# An antibody Fv against ribosomal protein bL25, substitution by substitution

The starting design is an antibody Fv that sets loops from both VH and VL against the large ribosomal subunit protein bL25 (rplY) of Marinomonas sp.

Target sequence: MSLSINAVARTQEGKGASRRLRNEGLVPAVIYGGETAPVSISFKDNELLKAVGTPGFLTGLVEVTVEGKTEQVLVKALQRHPSTGAVMHMDLQRAQADKAITTRVPLSFINAAQSEGVSKQGGRLTVESKLAEVRCLPANLPEVLTVDVIKGQLDQIFHLSDVILPEGVELVSLLKGEDHDQPIARIGKSKR

Starting design: VH: QVQLVQSGAEVKKPGASVKLSCKASGYTFTKYYINWVRQAPGKGLEWIARIYPGSGKTYYNEKFKGRATLTADKSTSTAYMQLSSLRSEDTAVYFCARDTYTYDSSGYPEYFDYWGQGTTVTVSS VL: DIVMTQSPSSLSASVGDRVTITCKASQDISSYVAWYQQKPGKAPKALIYAASSLQSGVPDRFTGSGSGTDFTLTISSLQPEDFADYFCQQSYDTPYTFGGGTKVEIK

Co-folded model of the target and the binder:
Amino acid sequence: MSLSINAVARTQEGKGASRRLRNEGLVPAVIYGGETAPVSISFKDNELLKAVGTPGFLTGLVEVTVEGKTEQVLVKALQRHPSTGAVMHMDLQRAQADKAITTRVPLSFINAAQSEGVSKQGGRLTVESKLAEVRCLPANLPEVLTVDVIKGQLDQIFHLSDVILPEGVELVSLLKGEDHDQPIARIGKSKR
Amino acid sequence: QVQLVQSGAEVKKPGASVKLSCKASGYTFTKYYINWVRQAPGKGLEWIARIYPGSGKTYYNEKFKGRATLTADKSTSTAYMQLSSLRSEDTAVYFCARDTYTYDSSGYPEYFDYWGQGTTVTVSS
Amino acid sequence: DIVMTQSPSSLSASVGDRVTITCKASQDISSYVAWYQQKPGKAPKALIYAASSLQSGVPDRFTGSGSGTDFTLTISSLQPEDFADYFCQQSYDTPYTFGGGTKVEIK
């Protein structure tokens, strides 16, 4: 599912301009990357608040429309007010169709309840990593990566190499060799 | 108190081999990668290879075409790099460096937190 | 191989100046960047890791920022001991590669 949000181009920059925008209910942001110059934009605070609360907005491709022109971007940085949590600024990276991107994708662990480790051996799945960093072309970016733990036994540890990868998707950690095949979940004894 | 102490300067003729050492102290030698990086005079840094002393597993920059060989001696906490078929362009200061990556931690992103003092290798005819 | 393009190659500054050094990666490397300081005849010393995290024992006048392809090292108020060479390094994929370096000289 593709997420979208409208934005308004802005020409004023710096601390004073950003503060004035926020006082007007606007959140400053920058779109950068690719072969074009960075573009300063703003979002309506209420629209951005809703978008940020939507699953996949911070971890997936987002369509941003500025003056009728749409760009696909990734959220790369987000500044929040330390006491209220309100978004103060966003950095957005352009996703170019012919250039690989690197981003975090949610992991979904399936069939734990049906595994022998959980169903018969008194175990519980403990998830140690909820996200995995991937490299792929934008068109190949999955919304979620699946780890099927149906064959899990008590005390079994699952690793990045257990993730089911769609075509064109690589795990960044595994690019550096087999010694980077880190644990992502385990079936351990239930404390109760 | 992590310390990496490297062997002394070497002068070699083209075609020869050199074996450099890097003695580690102040940490568990087998838990961290050792990387080798060189710096030619007036030039930047170039990564050569890494070794995990716990298993002996190695990874090489393809540029070194099997000329570099890394080993580690767990009993002396010492890593070695042998570079064969030396050429004048191999003249450089060679560093060993500890990598922060450990399998037991979420060691992202790794970097080189401790470096040896460097060993100068000069290759001249 | 991932190319790290560092700029400027040299700069002259006075004690107290704000200094900014940039590094651009040839592809998206997330936050897999470290910054090192190197003084003449010495080994590099880590300053910043993970693009923005400060190495233990390094003064907080050093700050790193960036993600993806564009990265910056900033020295907020240059001190006499900060005149040195500076390098960025990517650890996203092997071979690990370094920027060409920036020499920071006294004006």

Every structure here is modelled, and every outcome is a prediction drawn from those models rather than a measurement. Numbering runs sequentially along each chain, not by an antibody scheme, and binder residues carry the label VH or VL.

VH mainly meets the target stretch from K176 to P183. VH K57 and VH E110 form salt bridges with target E178 and K176, respectively, while VH Y101 and Y103 in CDR-H3 lie along the target loop. VL covers the neighboring strands and helix. VL D28 hydrogen-bonds to target Q93 and the T102 backbone, and VL Y92 nestles among target T102, R135, V172 and L175.

Each step is compared with the reference, the best design so far.

## Step 1: VH K57R

Predicted affinity decreases sharply. The CDR-H2 lysine pairs with target E178, but with arginine the complex cannot be placed reliably. The positive charge is preserved, and the contacts do not explain so large a drop. The starting design remains the reference.

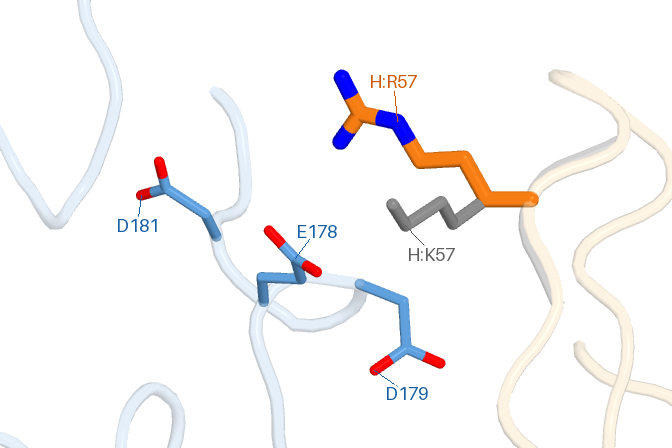
VH K57R near target E178, D179 and D181, with the old binder laid onto the new pose, the old side chain gray, the new one orange and target residues blue. Throughout, dashed lines are the polar contacts of just the one model drawn; the description keeps to bonds found in a majority of the models.

## Step 2: VH Y52N + G54N + D99E

The result is a slight decrease in predicted affinity. Neither new CDR-H2 asparagine holds a contact, although VH E99 in CDR-H3 reaches target H180 with a hydrogen bond the shorter aspartate lacks. Meanwhile, VH Y101 and Y103 lose hydrogen bonds to the target backbone, which may outweigh that gain. The set is dropped.

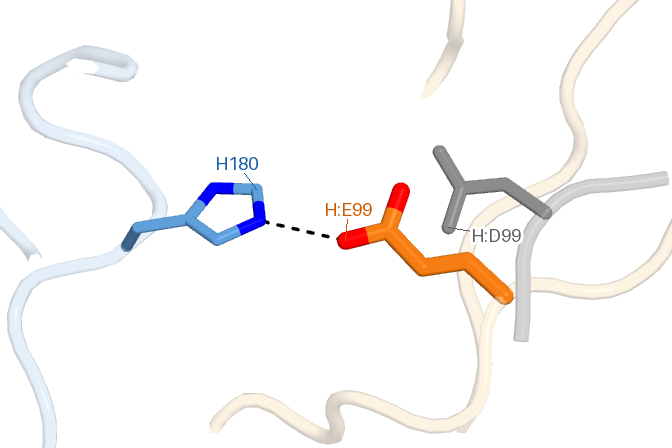
VH D99E beside target H180.

## Step 3: VL D28T

This substitution decreases predicted affinity greatly. Aspartate ties CDR-L1 to target Q93 and T102, whereas the threonine variant has no dependable pose. A neutral, branched side chain may be a poor stand-in for the hydrogen-bonding carboxylate. VL D28 stays.

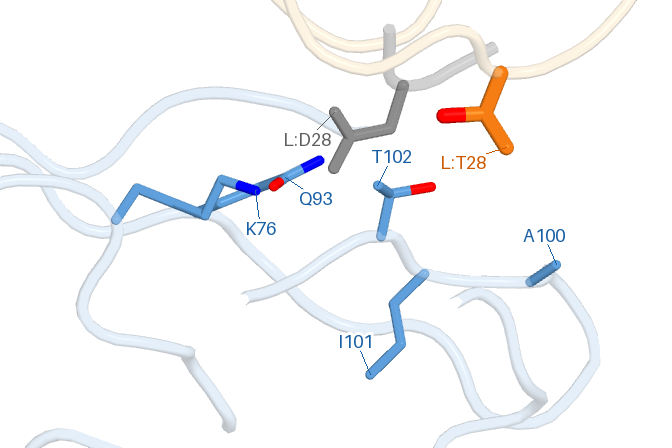
VL D28T with target Q93, I101 and T102.

## Step 4: VH K57R + VL D93E

Predicted affinity increases. In CDR-L3, VL E93 keeps the aspartate's contact with target L175 and adds a salt bridge to target R135, plausibly because glutamate reaches one methylene farther. VH R57 gives up the lysine's salt bridge and only grazes target E178 and D179.

Since VH K57R alone fares badly, the benefit probably comes from VL D93E. This pair also shows that the arginine is tolerable in some settings. Both substitutions enter the reference.

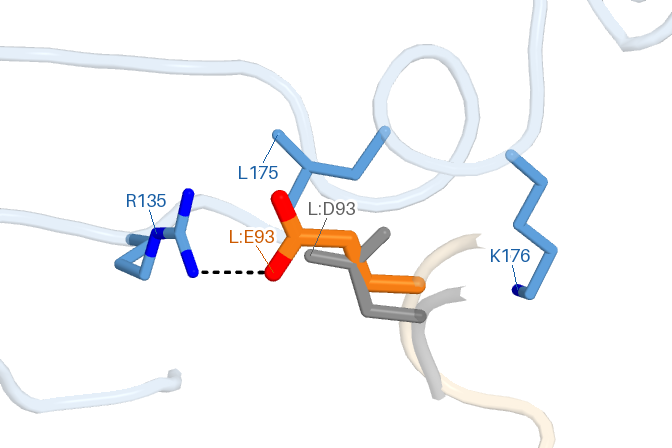
VL D93E with target R135, L175 and K176.

## Step 5: VH Y108Q + E110S + VL Y92W

A large decrease in predicted affinity follows. In the reference, VH Y108 is peripheral, VH E110 touches target K176 and hydrogen-bonds to H180, and VL Y92 hydrogen-bonds to target T102. Serine removes charge and reach, while tryptophan adds bulk and lacks a hydroxyl. Either could matter, but the new pose is too uncertain to interpret. Nothing is kept.

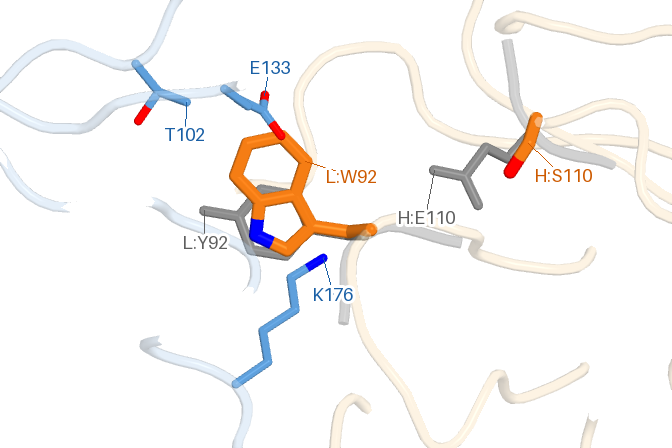
VL Y92W and VH E110S near target T102, E133 and K176, with the old binder overlaid on the new pose.

## Step 6: VH Y108L + E110W + VL D28H + S30H + Y92D

Predicted affinity falls steeply. The replaced residues in CDR-H3, CDR-L1 and CDR-L3 supply hydrogen bonds to target H180, Q93, T102 and E133, and no trustworthy arrangement emerges without them. Aspartate seems ill suited to the nonpolar target V172 and L175, though no single substitution can be blamed. The reference stands.

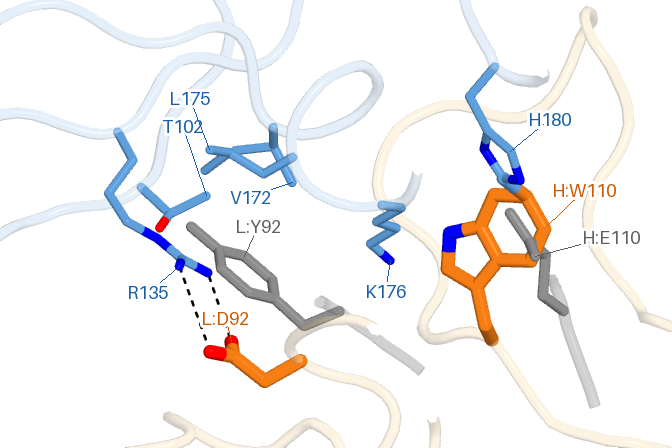
VL Y92D and VH E110W among target T102, R135, V172, L175, K176 and H180.

## Step 7: VH Y52H + G54N + R57K + Y101W + VL S31N

Together these increase predicted affinity slightly. VH W101 rests against target H180 and Q182, where the reference's smaller tyrosine covers only H180. The restored VH K57 regains its salt bridge to target E178. The other substituted positions make no lasting contact before or after. The broader ring and the recovered charge pair are both plausible contributors, and the whole set becomes the reference.

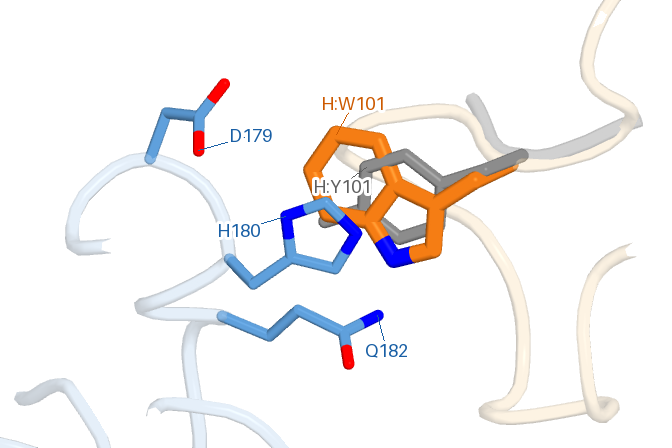
VH Y101W with target D179, H180 and Q182.

## Step 8: VL T94D

Here predicted affinity decreases. The CDR-L3 threonine lies against target K176, but aspartate merely brushes it and forms no salt bridge despite the opposite charge. VL E93 also loses contact with target L175, and VH R50 loses a salt bridge to target D179. Close fit appears to matter more than added charge at this spot, so VL T94 stays.

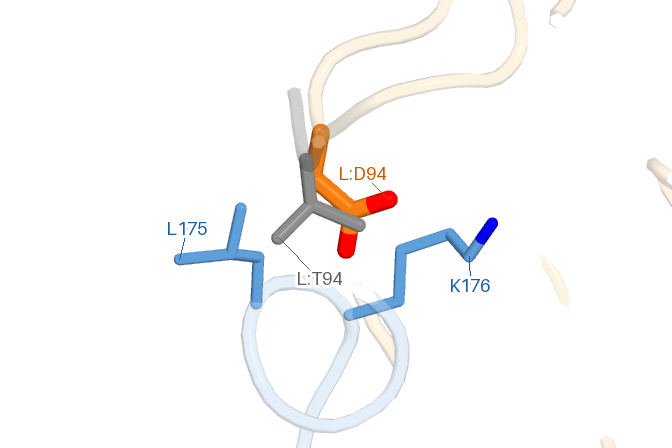
VL T94D beside target L175 and K176.

## Step 9: VH I34M + N35H + H52N + S55T + D104E

There is a slight increase in predicted affinity. None of the old residues steadily touches the target, and among the new ones only VH E104 in CDR-H3 skims target Q182. Elsewhere, VL Q27 gains a hydrogen bond to target R135 and the VL S91 backbone gains one to target K176, while other contacts with that lysine fade. The benefit may be indirect, as the contacts give no clear cause. This design is the new reference.

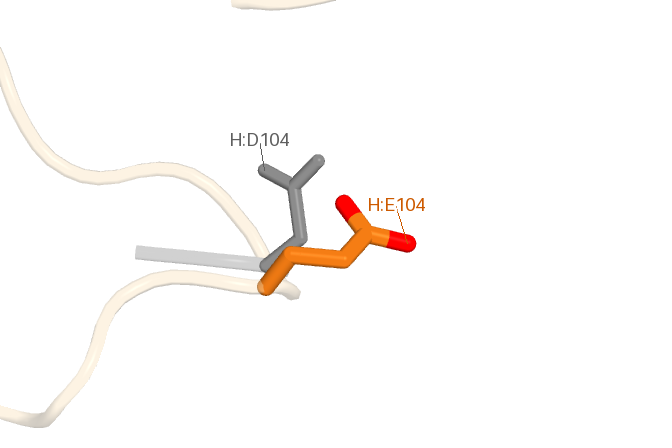
VH D104E, with no target residue near enough to be drawn.

## Step 10: VH T55S + S105P

Predicted affinity is essentially unchanged. VH position 55 stays off the interface. In CDR-H3, proline trades the serine's backbone hydrogen bond to target Q182 for contact with target E128 and P183. The VH E104 backbone now bonds to target Q182, perhaps compensating. The reference is retained.

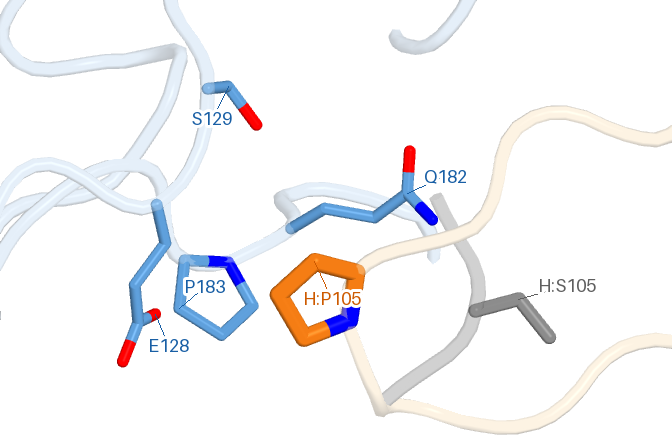
VH S105P with target E128, S129, Q182 and P183.

## Step 11: VH S105P

On its own, this substitution leaves predicted affinity about level. Proline touches target E128, Q182 and P183 only lightly, and the backbone hydrogen bond again passes to VH E104. The serine appears replaceable, but proline offers no advantage and is not adopted.

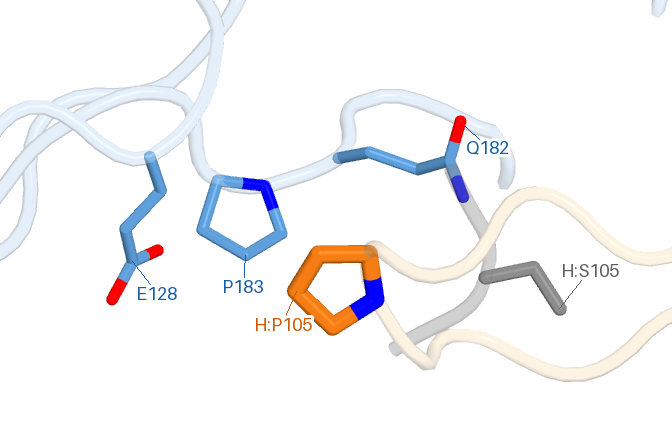
VH S105P near target E128, Q182 and P183.

## Step 12: VH Y103H + S106H + VL Y92L

Predicted affinity decreases by a wide margin. VH H103 keeps the tyrosine's bond to the target D181 backbone but loses target H159 and P183. VH H106, like the serine, makes only glancing contact. VL L92 retains target V172 alone, giving up T102, R135, L175 and K176. The smaller side chains probably cannot span these surfaces as the tyrosines do, although their effects are not separated. The set is discarded.

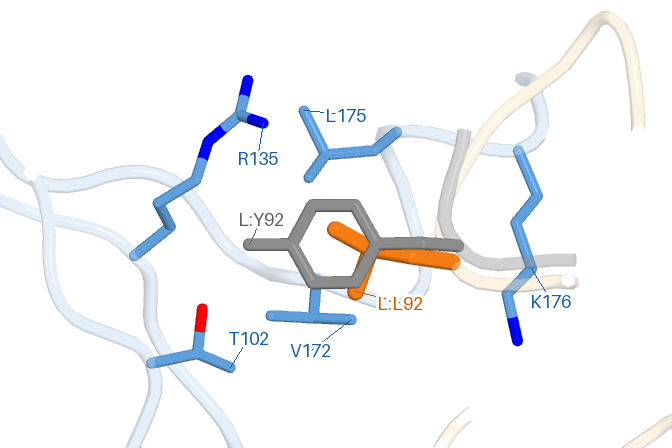
VL Y92L among target T102, R135, V172, L175 and K176.

## Step 13: VH T55S + E104D + S106P

Little changes in predicted affinity. VH S55 makes no stable contact, VH D104 loses the glutamate's faint touch on target Q182, and VH P106 skims that residue much as serine does. These positions seem peripheral, and the reference holds.

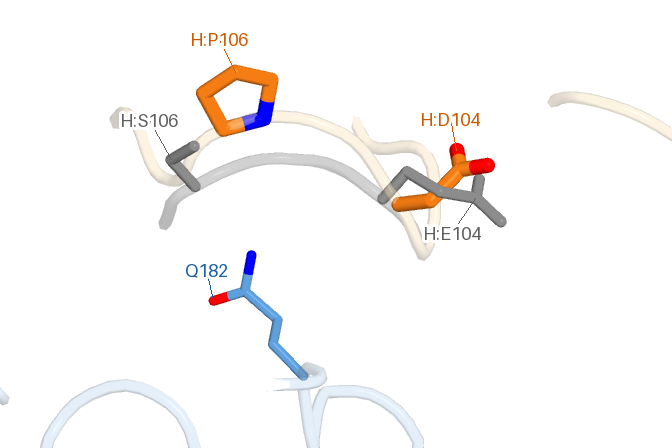
VH S106P and E104D with target Q182.

## Step 14: VH T55S + S105P + Y108F

Predicted affinity holds roughly steady. VH P105 leans on target P183, and the VH E104 backbone again takes over the bond to target Q182. VH positions 55 and 108 have no persistent contact in either design, which may be why removing the tyrosine hydroxyl costs little. The substitutions are not carried forward.

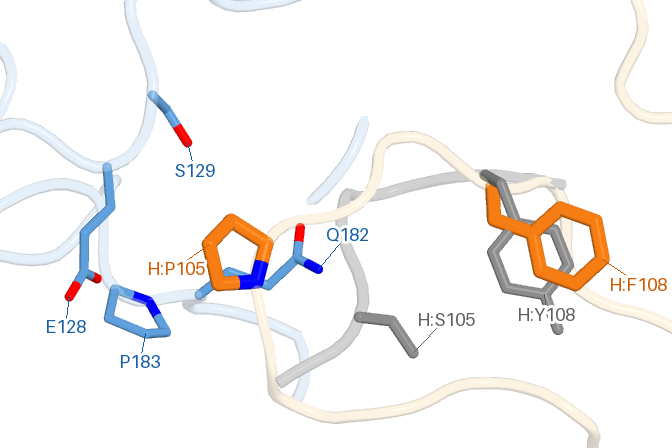
VH S105P and Y108F near target E128, S129, Q182 and P183, with the old binder superimposed on the new pose.

## The final design

The best design is the one from step 9. Relative to the start, it carries VH I34M + N35H + Y52N + G54N + S55T + Y101W + D104E and VL S31N + D93E. Its predicted affinity is far higher, and its interface is modelled with confidence.

Final design: VH: QVQLVQSGAEVKKPGASVKLSCKASGYTFTKYYMHWVRQAPGKGLEWIARINPNTGKTYYNEKFKGRATLTADKSTSTAYMQLSSLRSEDTAVYFCARDTWTYESSGYPEYFDYWGQGTTVTVSS VL: DIVMTQSPSSLSASVGDRVTITCKASQDISNYVAWYQQKPGKAPKALIYAASSLQSGVPDRFTGSGSGTDFTLTISSLQPEDFADYFCQQSYETPYTFGGGTKVEIK

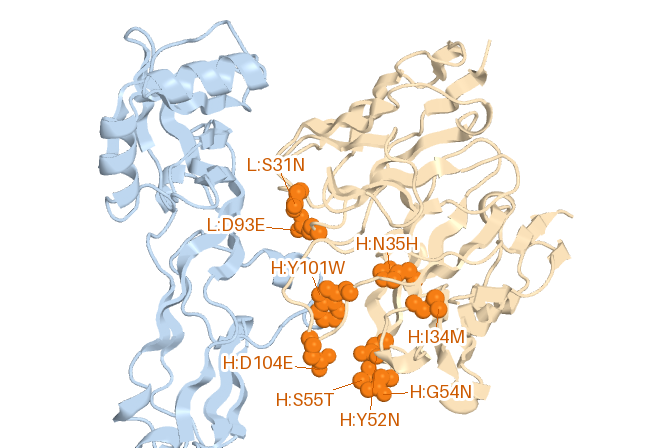
The final complex, with the target pale blue, the binder pale orange and side chains that differ from the start as orange spheres.

## What this target wants

On the target's strands and helix, the predictions favor a glutamate at VL 93, long enough to reach target R135. They also favor aspartate at VL 28 for target Q93 and T102, and threonine at VL 94 against target K176. Tyrosine at VL 92 combines broad contact with hydrogen bonding, and every design replacing it fares far worse, though always alongside other substitutions.

Along the target loop, the favored designs offer large aromatics: VH W101 over target H180 and Q182, and VH Y103 between target H159 and P183. Polar partners complete the surface, with VH Y33 and R50 meeting target D179 and VH E110 meeting target H180. None of these VH residues is tested alone. VH 55 and 104 to 106 appear more permissive.

The predictions argue against shrinking the central tyrosines, replacing VL D28, or adding an acid at VL 94 simply because a target lysine is near. They also counsel care with conservative swaps such as VH K57R, whose outcome depends on the accompanying substitutions.